# Swapping residues in a minibinder against ribosome recycling factor

The target is ribosome recycling factor from Gammaproteobacteria, possibly a single domain of it.

Target sequence: MSKKTRTSDDERVLVALPSLIHRLDGDRVKQAKTRALEYQCELKRVRRSRNWQLIGDPLALKNYRQSFTEELYESFTYLIKKLDQTLATLEFETETIEEKLEKIVISTPNVTLAELMQRTDCTMSQARRARFDSDIL

Starting binder: GFEDKIYLIKDPIVEVNGKEVELEVDVAAKKIIGYDENGDPIFDNAKVYIYLAEESYYSDNSDFFEGEAKTIEEIKELGKEWLQ

Predicted structure:
């Protein structure tokens, strides 16, 4: 049995949702807020603004995202898009060093070994391997 | 659709059960069709989202009332009905 200390805001992720209520409408915001609570997430308005925020642990946000089935896509397109953008960023930050290097090499054809090492804190051996592997793909 | 314009209005103050309550209001309307004698806008038909300006024990600042209104006075009446 693993014991996990309750962490503060450091483990919670914020999904920024500017103008959410105008993008969805009031009924859909109420539905999204209720569903968020079921998945241990909070959907709240930023005081004195049109900005909303969805807040939760990474796993909770992933589960919340997966609760939106295909029939809900048109109704919640804006929310789903913002959620996907945030979750994609989290996956990049948790990737293995080899996965991070592969993505950089593919997306940045002029990348140098020094740039790879600086961006990822990898070893030179790892950087060389990543460039070599992309050449034989 | 949402070709409507978003209008900023100053926070209305309404009286609820003998106490003054400040509201925050989001107004979306196609256009302003006139102004009343106080200089307040008259909308063609506005969708409004009404919030409490300060969090209260009745609700947090993300609770809202959704309605339709043409005038600032109608918005105030919606807010009073919501909070009673």
């Amino acid at each position: 049995m693993s014991k996990k200390t309750r962490t503060s805001d450091d483990e919670r992720v914020l999904v920024a949702l500017p103008s959410l209520i105008h993008r969805l409408d009031g009924d859909r915001v109420k539905q999204a807020k209720t569903r968020a609570l079921e998945y241990q997430c909070e959907l709240k308005r930023v005081r004195r603004s049109r900005n909303w925020q969805l807040i939760g642990d990474p796993l909770a946000l992933k589960n919340y995202r997966q609760s939106f089935t295909e029939e809900l896509y048109e109704s919640f397109t804006y929310l789903i898009k913002k959620l996907d953008q945030t979750l994609a960023t989290l996956e990049f930050e948790t990737e293995t060093i080899e996965e991070k290097l592969e993505k950089i090499v593919i997306s940045t054809p002029n990348v140098t070994l020094a740039e790879l090492m600086q961006r990822t804190d990898c070893t030179m051996s790892q950087a060389r391997r990543a460039r070599f592997d992309s050449d034989i793909l | 659709g949402f070709e409507d314009k978003i209008y900023l209005i100053k926070d209305p103050i309404v009286e609820v059960n003998g106490k003054e309550v400040e509201l925050e209001v989001d107004v979306a309307a196609k256009k302003i069709i006139g102004y009343d004698e106080n200089g307040d806008p008259i909308f063609d038909n506005a969708k409004v989202y009404i919030y409490l300006a300060e969090e209260s024990y009745y609700s947090d600042n993300s609770d809202f009332f959704e309605g339709e209104a043409k005038t600032i006075e109608e918005i105030k009446e919606l807010g009073k009905e919501w909070l009673q």

Every structure and effect reported here comes from computational prediction, and none is measured.

## 1. L52->I

Binder L52, on a strand, only grazes target R45. L52->I is expected to leave affinity for the target about the same. Isoleucine makes the same glancing contact, so branching probably matters little here. The starting binder remains the parent sequence, on which each swap is made.

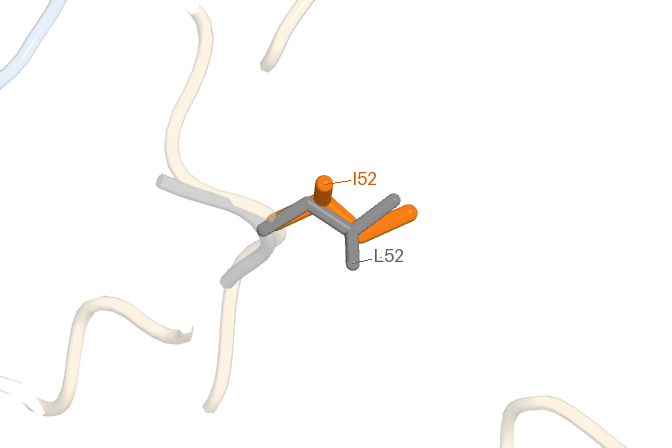
L52->I, with no target residue near enough to draw; close-ups show old side chains in gray, new ones in orange and target residues in blue. These views use one predicted model apiece and draw its polar contacts as dashes; the text goes by what most predictions agree on, which may be fewer bonds.

## 2. Y49->L

Binder Y49 rests against I21 and H22 on a target helix. Binding-wise, the Y49->L variant is predicted to be severely impaired. No reliable complex emerges, perhaps because leucine cannot cover this patch as the tyrosine ring does. Y49 stays.

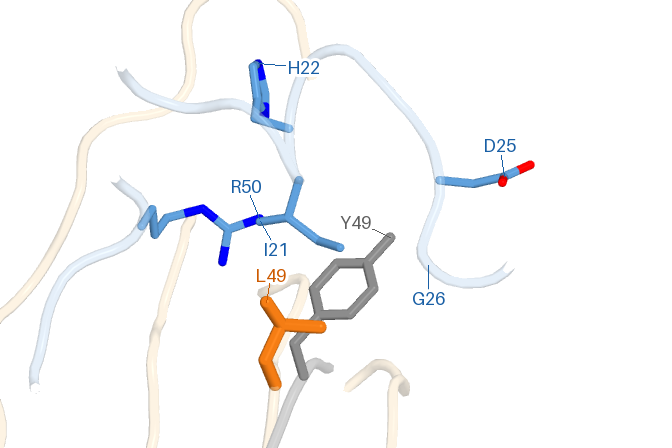
Y49->L with target I21, H22, D25, G26 and R50.

## 3. F64->L

From a binder loop, F64 nestles among target I21, G26, V29, K30 and W52. F64->L is worth a look, because it sharply impairs predicted binding. The design has no dependable placement on the target. Leucine is hydrophobic too, but probably too small to fill this site, and the swap is dropped.

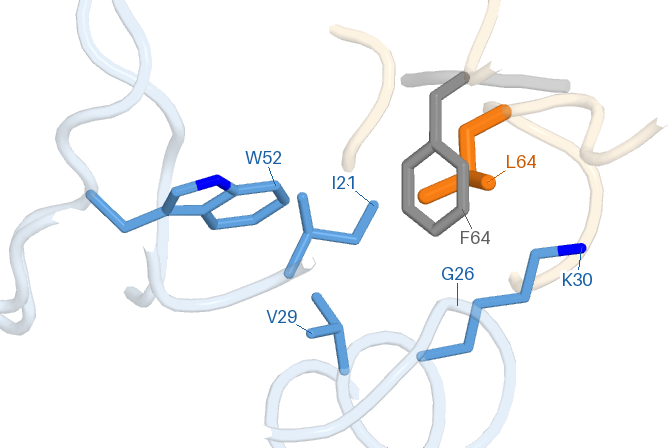
F64->L with target I21, G26, V29, K30 and W52.

## 4. Y49->V

Valine replaces the binder tyrosine that contacts target I21 and H22. For Y49->V, the predicted outcome is a large loss of affinity. The binding mode again becomes uncertain, plausibly because valine reaches even less of the helix than leucine. The parent sequence stands.

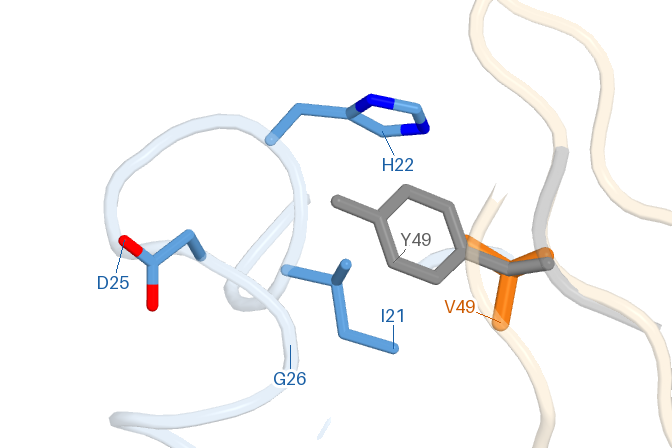
Y49->V with target I21, H22, D25 and G26.

## 5. E55->L

Binder E55 sits in a loop and just brushes target R47. E55->L is expected to lower affinity greatly, and is discarded. No convincing complex forms. So slight a contact does not explain this, though losing a negative charge near an arginine-rich target loop may contribute.

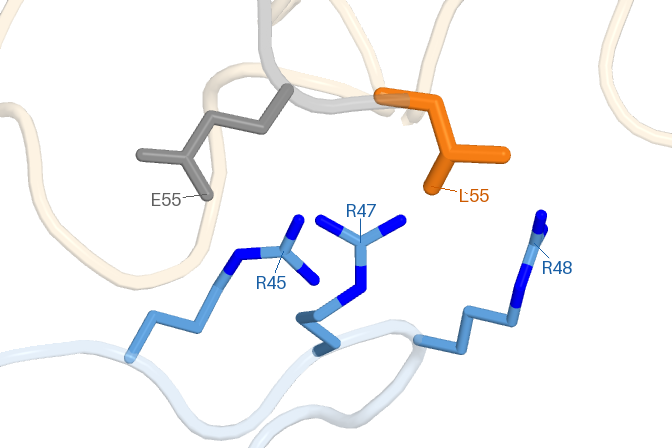
E55->L with target R45, R47 and R48.

## 6. D11->R

Binder D11, another loop residue, has only marginal contact with target R48. Binding-wise, the D11->R variant is predicted to be improved, and it becomes the parent sequence.

R11 lies against target R48 despite their like charges, which arginines can do by stacking their flat ends. Elsewhere, binder Y7 takes over from I6 against target H22 and R50, binder F2 reaches target S19, and binder E24 loses its salt bridge to R48. The gain may owe as much to this rearrangement as to the arginine itself.

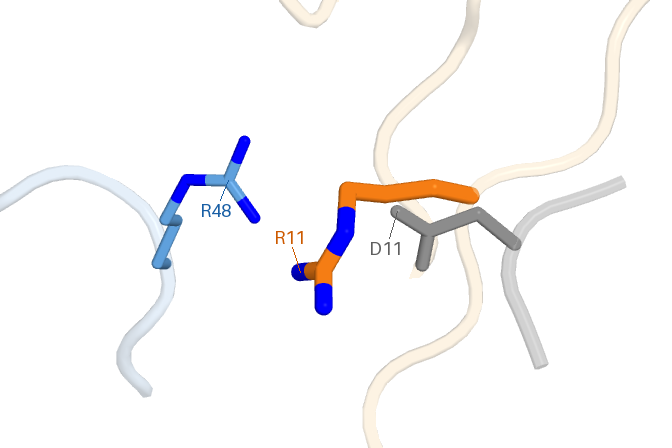
D11->R with target R48.

## 7. Y51->F/N61->P

Binder Y51 leans on target R45 and W52, while binder N61 touches target R47. Y51->F/N61->P is worth a look, because it strongly impairs modelled binding. F51 keeps the ring contacts, but P61 only skims R45. Binder I6 again replaces Y7 at the interface, and F2 leaves target S19. The missing hydroxyl or a stiffened loop could be responsible, and neither swap is kept.

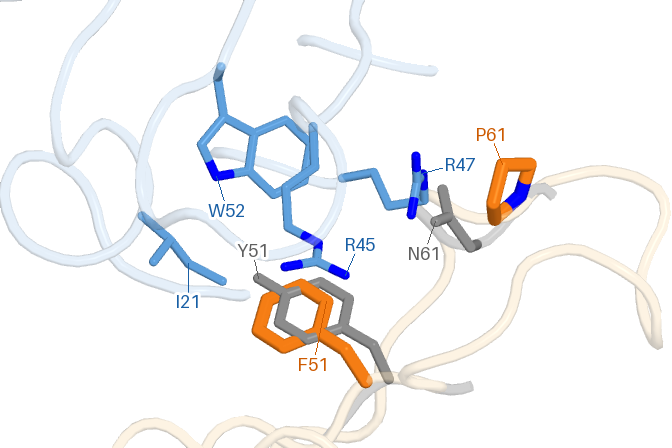
Y51->F/N61->P with target I21, R45, R47 and W52.

## 8. Y51->F

This design removes only the hydroxyl from the binder ring beside target R45 and W52. For Y51->F, the predicted outcome is a steep loss of affinity. The complex cannot be modelled with confidence. The hydroxyl therefore seems important, although the contacts do not show why. This swap could account for the previous loss without the proline, and Y51 stays.

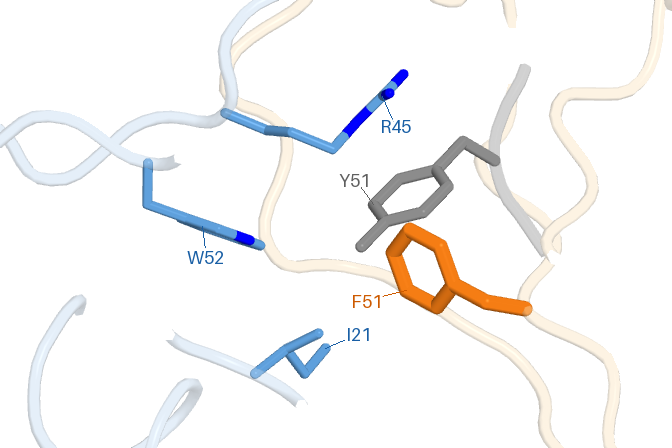
Y51->F with target I21, R45 and W52.

## 9. S62->D

Binder S62, in a loop, hydrogen-bonds to the backbone of target R45 and touches W52. S62->D is expected to lower affinity substantially, and is set aside. Aspartate forms a salt bridge with target K33 and contacts K44, but gives up both of serine's interactions, while binder F2 and Y7 leave target H22. In this setting, the new charge pair apparently cannot make up for those losses.

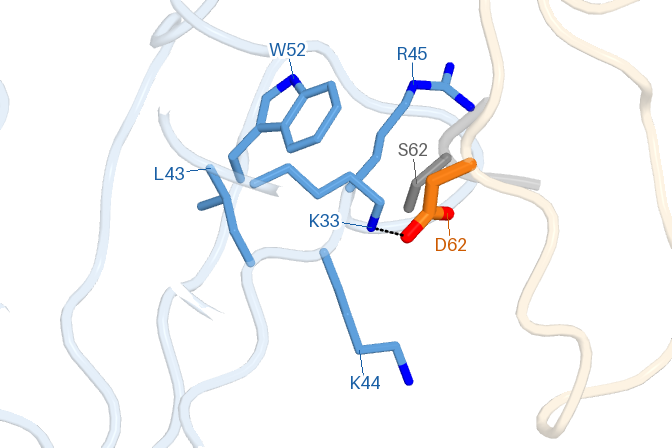
S62->D with target K33, L43, K44, R45 and W52.

## 10. E24->K

From a binder strand, E24 forms a salt bridge with target R45, lies along R48 and hydrogen-bonds to its backbone. Binding-wise, the E24->K variant is predicted to be badly impaired. It finds no credible docking position, probably because lysine turns attraction to these arginines into repulsion. E24 is retained.

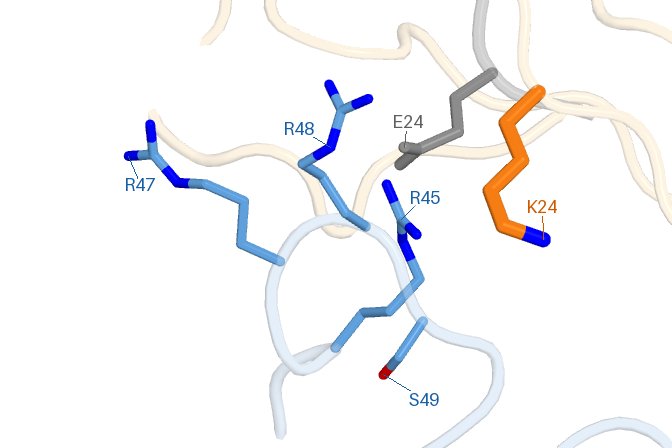
E24->K with target R45, R47, R48 and S49.

## 11. D26->Q

Binder D26 hydrogen-bonds to target H22 and sits against both H22 and R50. D26->Q is worth a look, because it impairs predicted binding. Glutamine keeps the hydrogen bond and adds one to the backbone of target S49, but binder F2 and Y7 lose contact with H22 as I6 returns. A longer, neutral side chain may suit this positively charged neighborhood less well, and D26 stays.

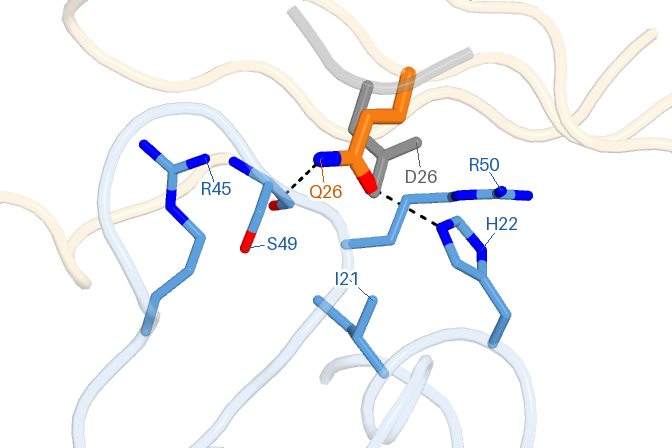
D26->Q with target I21, H22, R45, S49 and R50.

## 12. F64->Y

This swap adds a hydroxyl to the binder ring lodged among target I21, G26, V29, K30 and W52. For F64->Y, the predicted outcome is a major loss of affinity. No trustworthy complex results, and F64 is kept. With leucine also disfavored, the site seems to need a close fit, with little room for a polar tip.

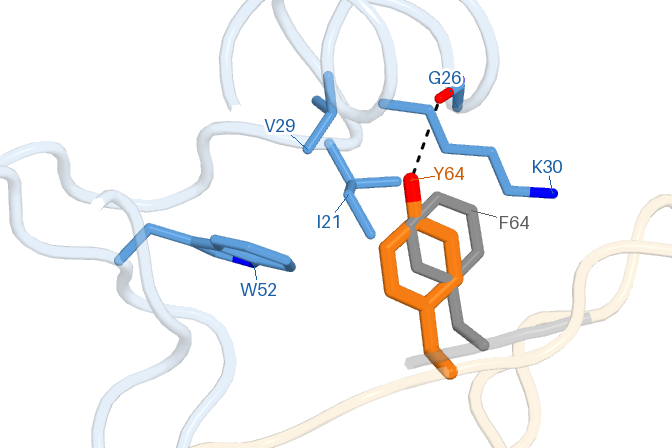
F64->Y with target I21, G26, V29, K30 and W52.

## 13. Y49->W/Y51->V

Binder Y49 covers target I21 and H22, and its strand neighbor Y51 covers target R45 and W52. Y49->W/Y51->V is expected to lower affinity drastically. The binder's position becomes unresolved. Tryptophan may crowd the helix or valine may leave a gap, but the paired swaps cannot be judged separately. Both tyrosines stay.

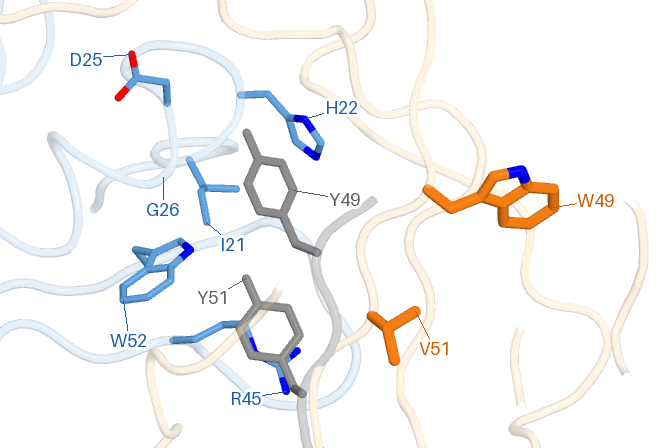
Y49->W/Y51->V with target I21, H22, D25, G26, R45 and W52.

## 14. D60->E/F64->L

Binder D60 makes a salt bridge with target K33, and binder F64 occupies the site between the target helix and W52. Binding-wise, the D60->E/F64->L variant is predicted to be heavily impaired. It yields no settled complex and is dropped. F64->L alone had the same effect in the starting binder, so this says little about glutamate at position 60.

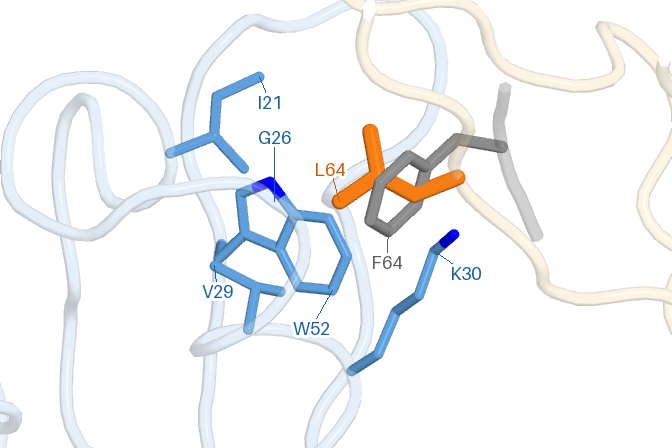
The F64->L swap with target I21, G26, V29, K30 and W52.

## 15. A53->D

The backbone of binder A53, in a loop, hydrogen-bonds to target R47. A53->D is worth a look, because it greatly impairs computed binding. No well-defined complex is found, even though an acid might seem suited to an arginine partner. Aspartate may distort the loop that presents this backbone, so alanine is retained.

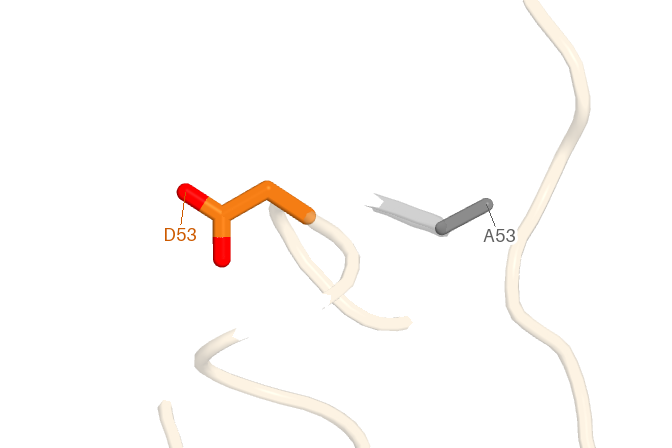
A53->D, with no target residue near enough to draw.

## 16. Y58->I/S62->D

Binder Y58 has no consistent target contact, while binder S62 touches target W52 and hydrogen-bonds to the R45 backbone. For Y58->I/S62->D, the predicted outcome is a gain of affinity, and this design becomes the parent sequence.

I58 settles against target K44 and V46. D62 again pairs with target K33 and contacts K44, but now keeps the W52 contact and the hydrogen bond to R45. Binder Y57 joins in, touching target V46 and forming a backbone-to-backbone hydrogen bond with R47. Meanwhile, binder D60 releases K33, D26 leaves R50 and F64 leaves W52.

Since S62->D alone fares poorly, isoleucine probably reseats the loop so that aspartate fits. Y58->I is not tried alone, so whether it needs D62 is unknown.

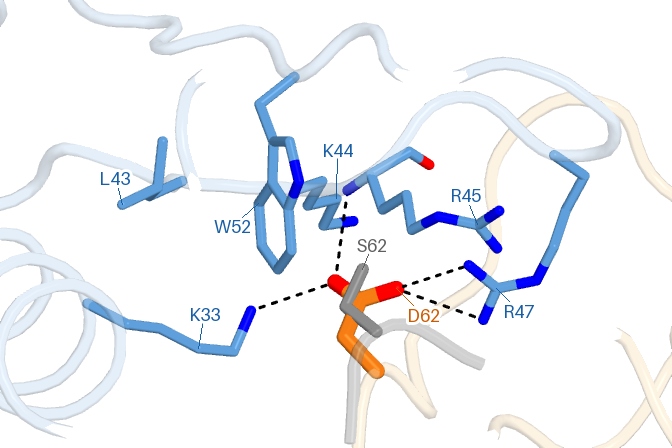
The S62->D swap with target K33, L43, K44, R45, R47 and W52.

## 17. Y7->A

Binder Y7, on the first strand, lies against target H22 and R50. Y7->A is expected to lower affinity, and is not kept. Alanine still touches R50 but loses H22. Binder F2 also leaves target S19, though binder D26 gains a salt bridge with R50. The ring probably helps seat this end of the binder on the target helix.

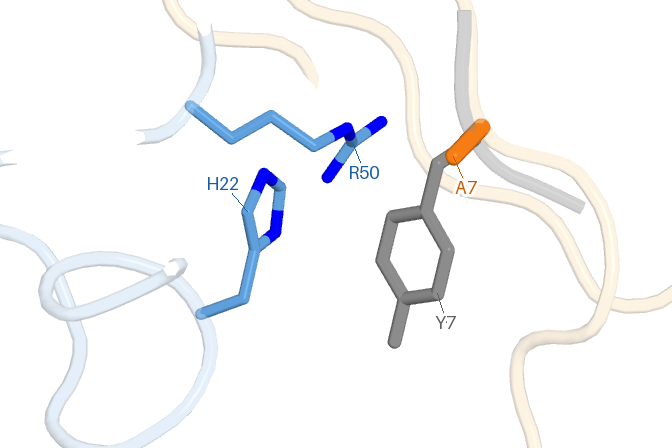
Y7->A with target H22 and R50.

## What this target wants from a binder

The best design is D11->R/Y58->I/S62->D, from design 16. It has a confidently modelled interface and is predicted to bind far better than the starting binder.

Final binder: GFEDKIYLIKRPIVEVNGKEVELEVDVAAKKIIGYDENGDPIFDNAKVYIYLAEESYISDNDDFFEGEAKTIEEIKELGKEWLQ

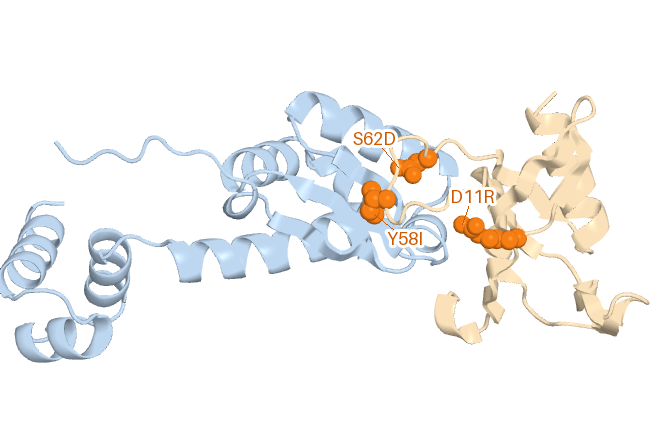
The final complex, with the target in pale blue, the binder in pale orange and side chains that differ from the start as orange spheres.

The predictions favor particular aromatic rings on the binder: F64 against target I21, G26 and K30, Y49 against I21 and H22, and Y51 against R45 and W52. Binder Y7 and F2 add cover around target H22.

They also favor well-placed acids, with binder E24 paired to target R45 and binder D26 hydrogen-bonded to target H22. Binder D62 pairs with target K33, but is favored only alongside the branched, hydrophobic I58, which joins Y57 against target V46. Charge matching is not the whole story, since binder R11 is favored beside target R48.

The binder swaps to avoid are those that shrink the rings at 7, 49 or 64, remove the hydroxyl at 51, add one at 64, replace the acids at 24, 26 or 55 as tried here, or put aspartate at 53.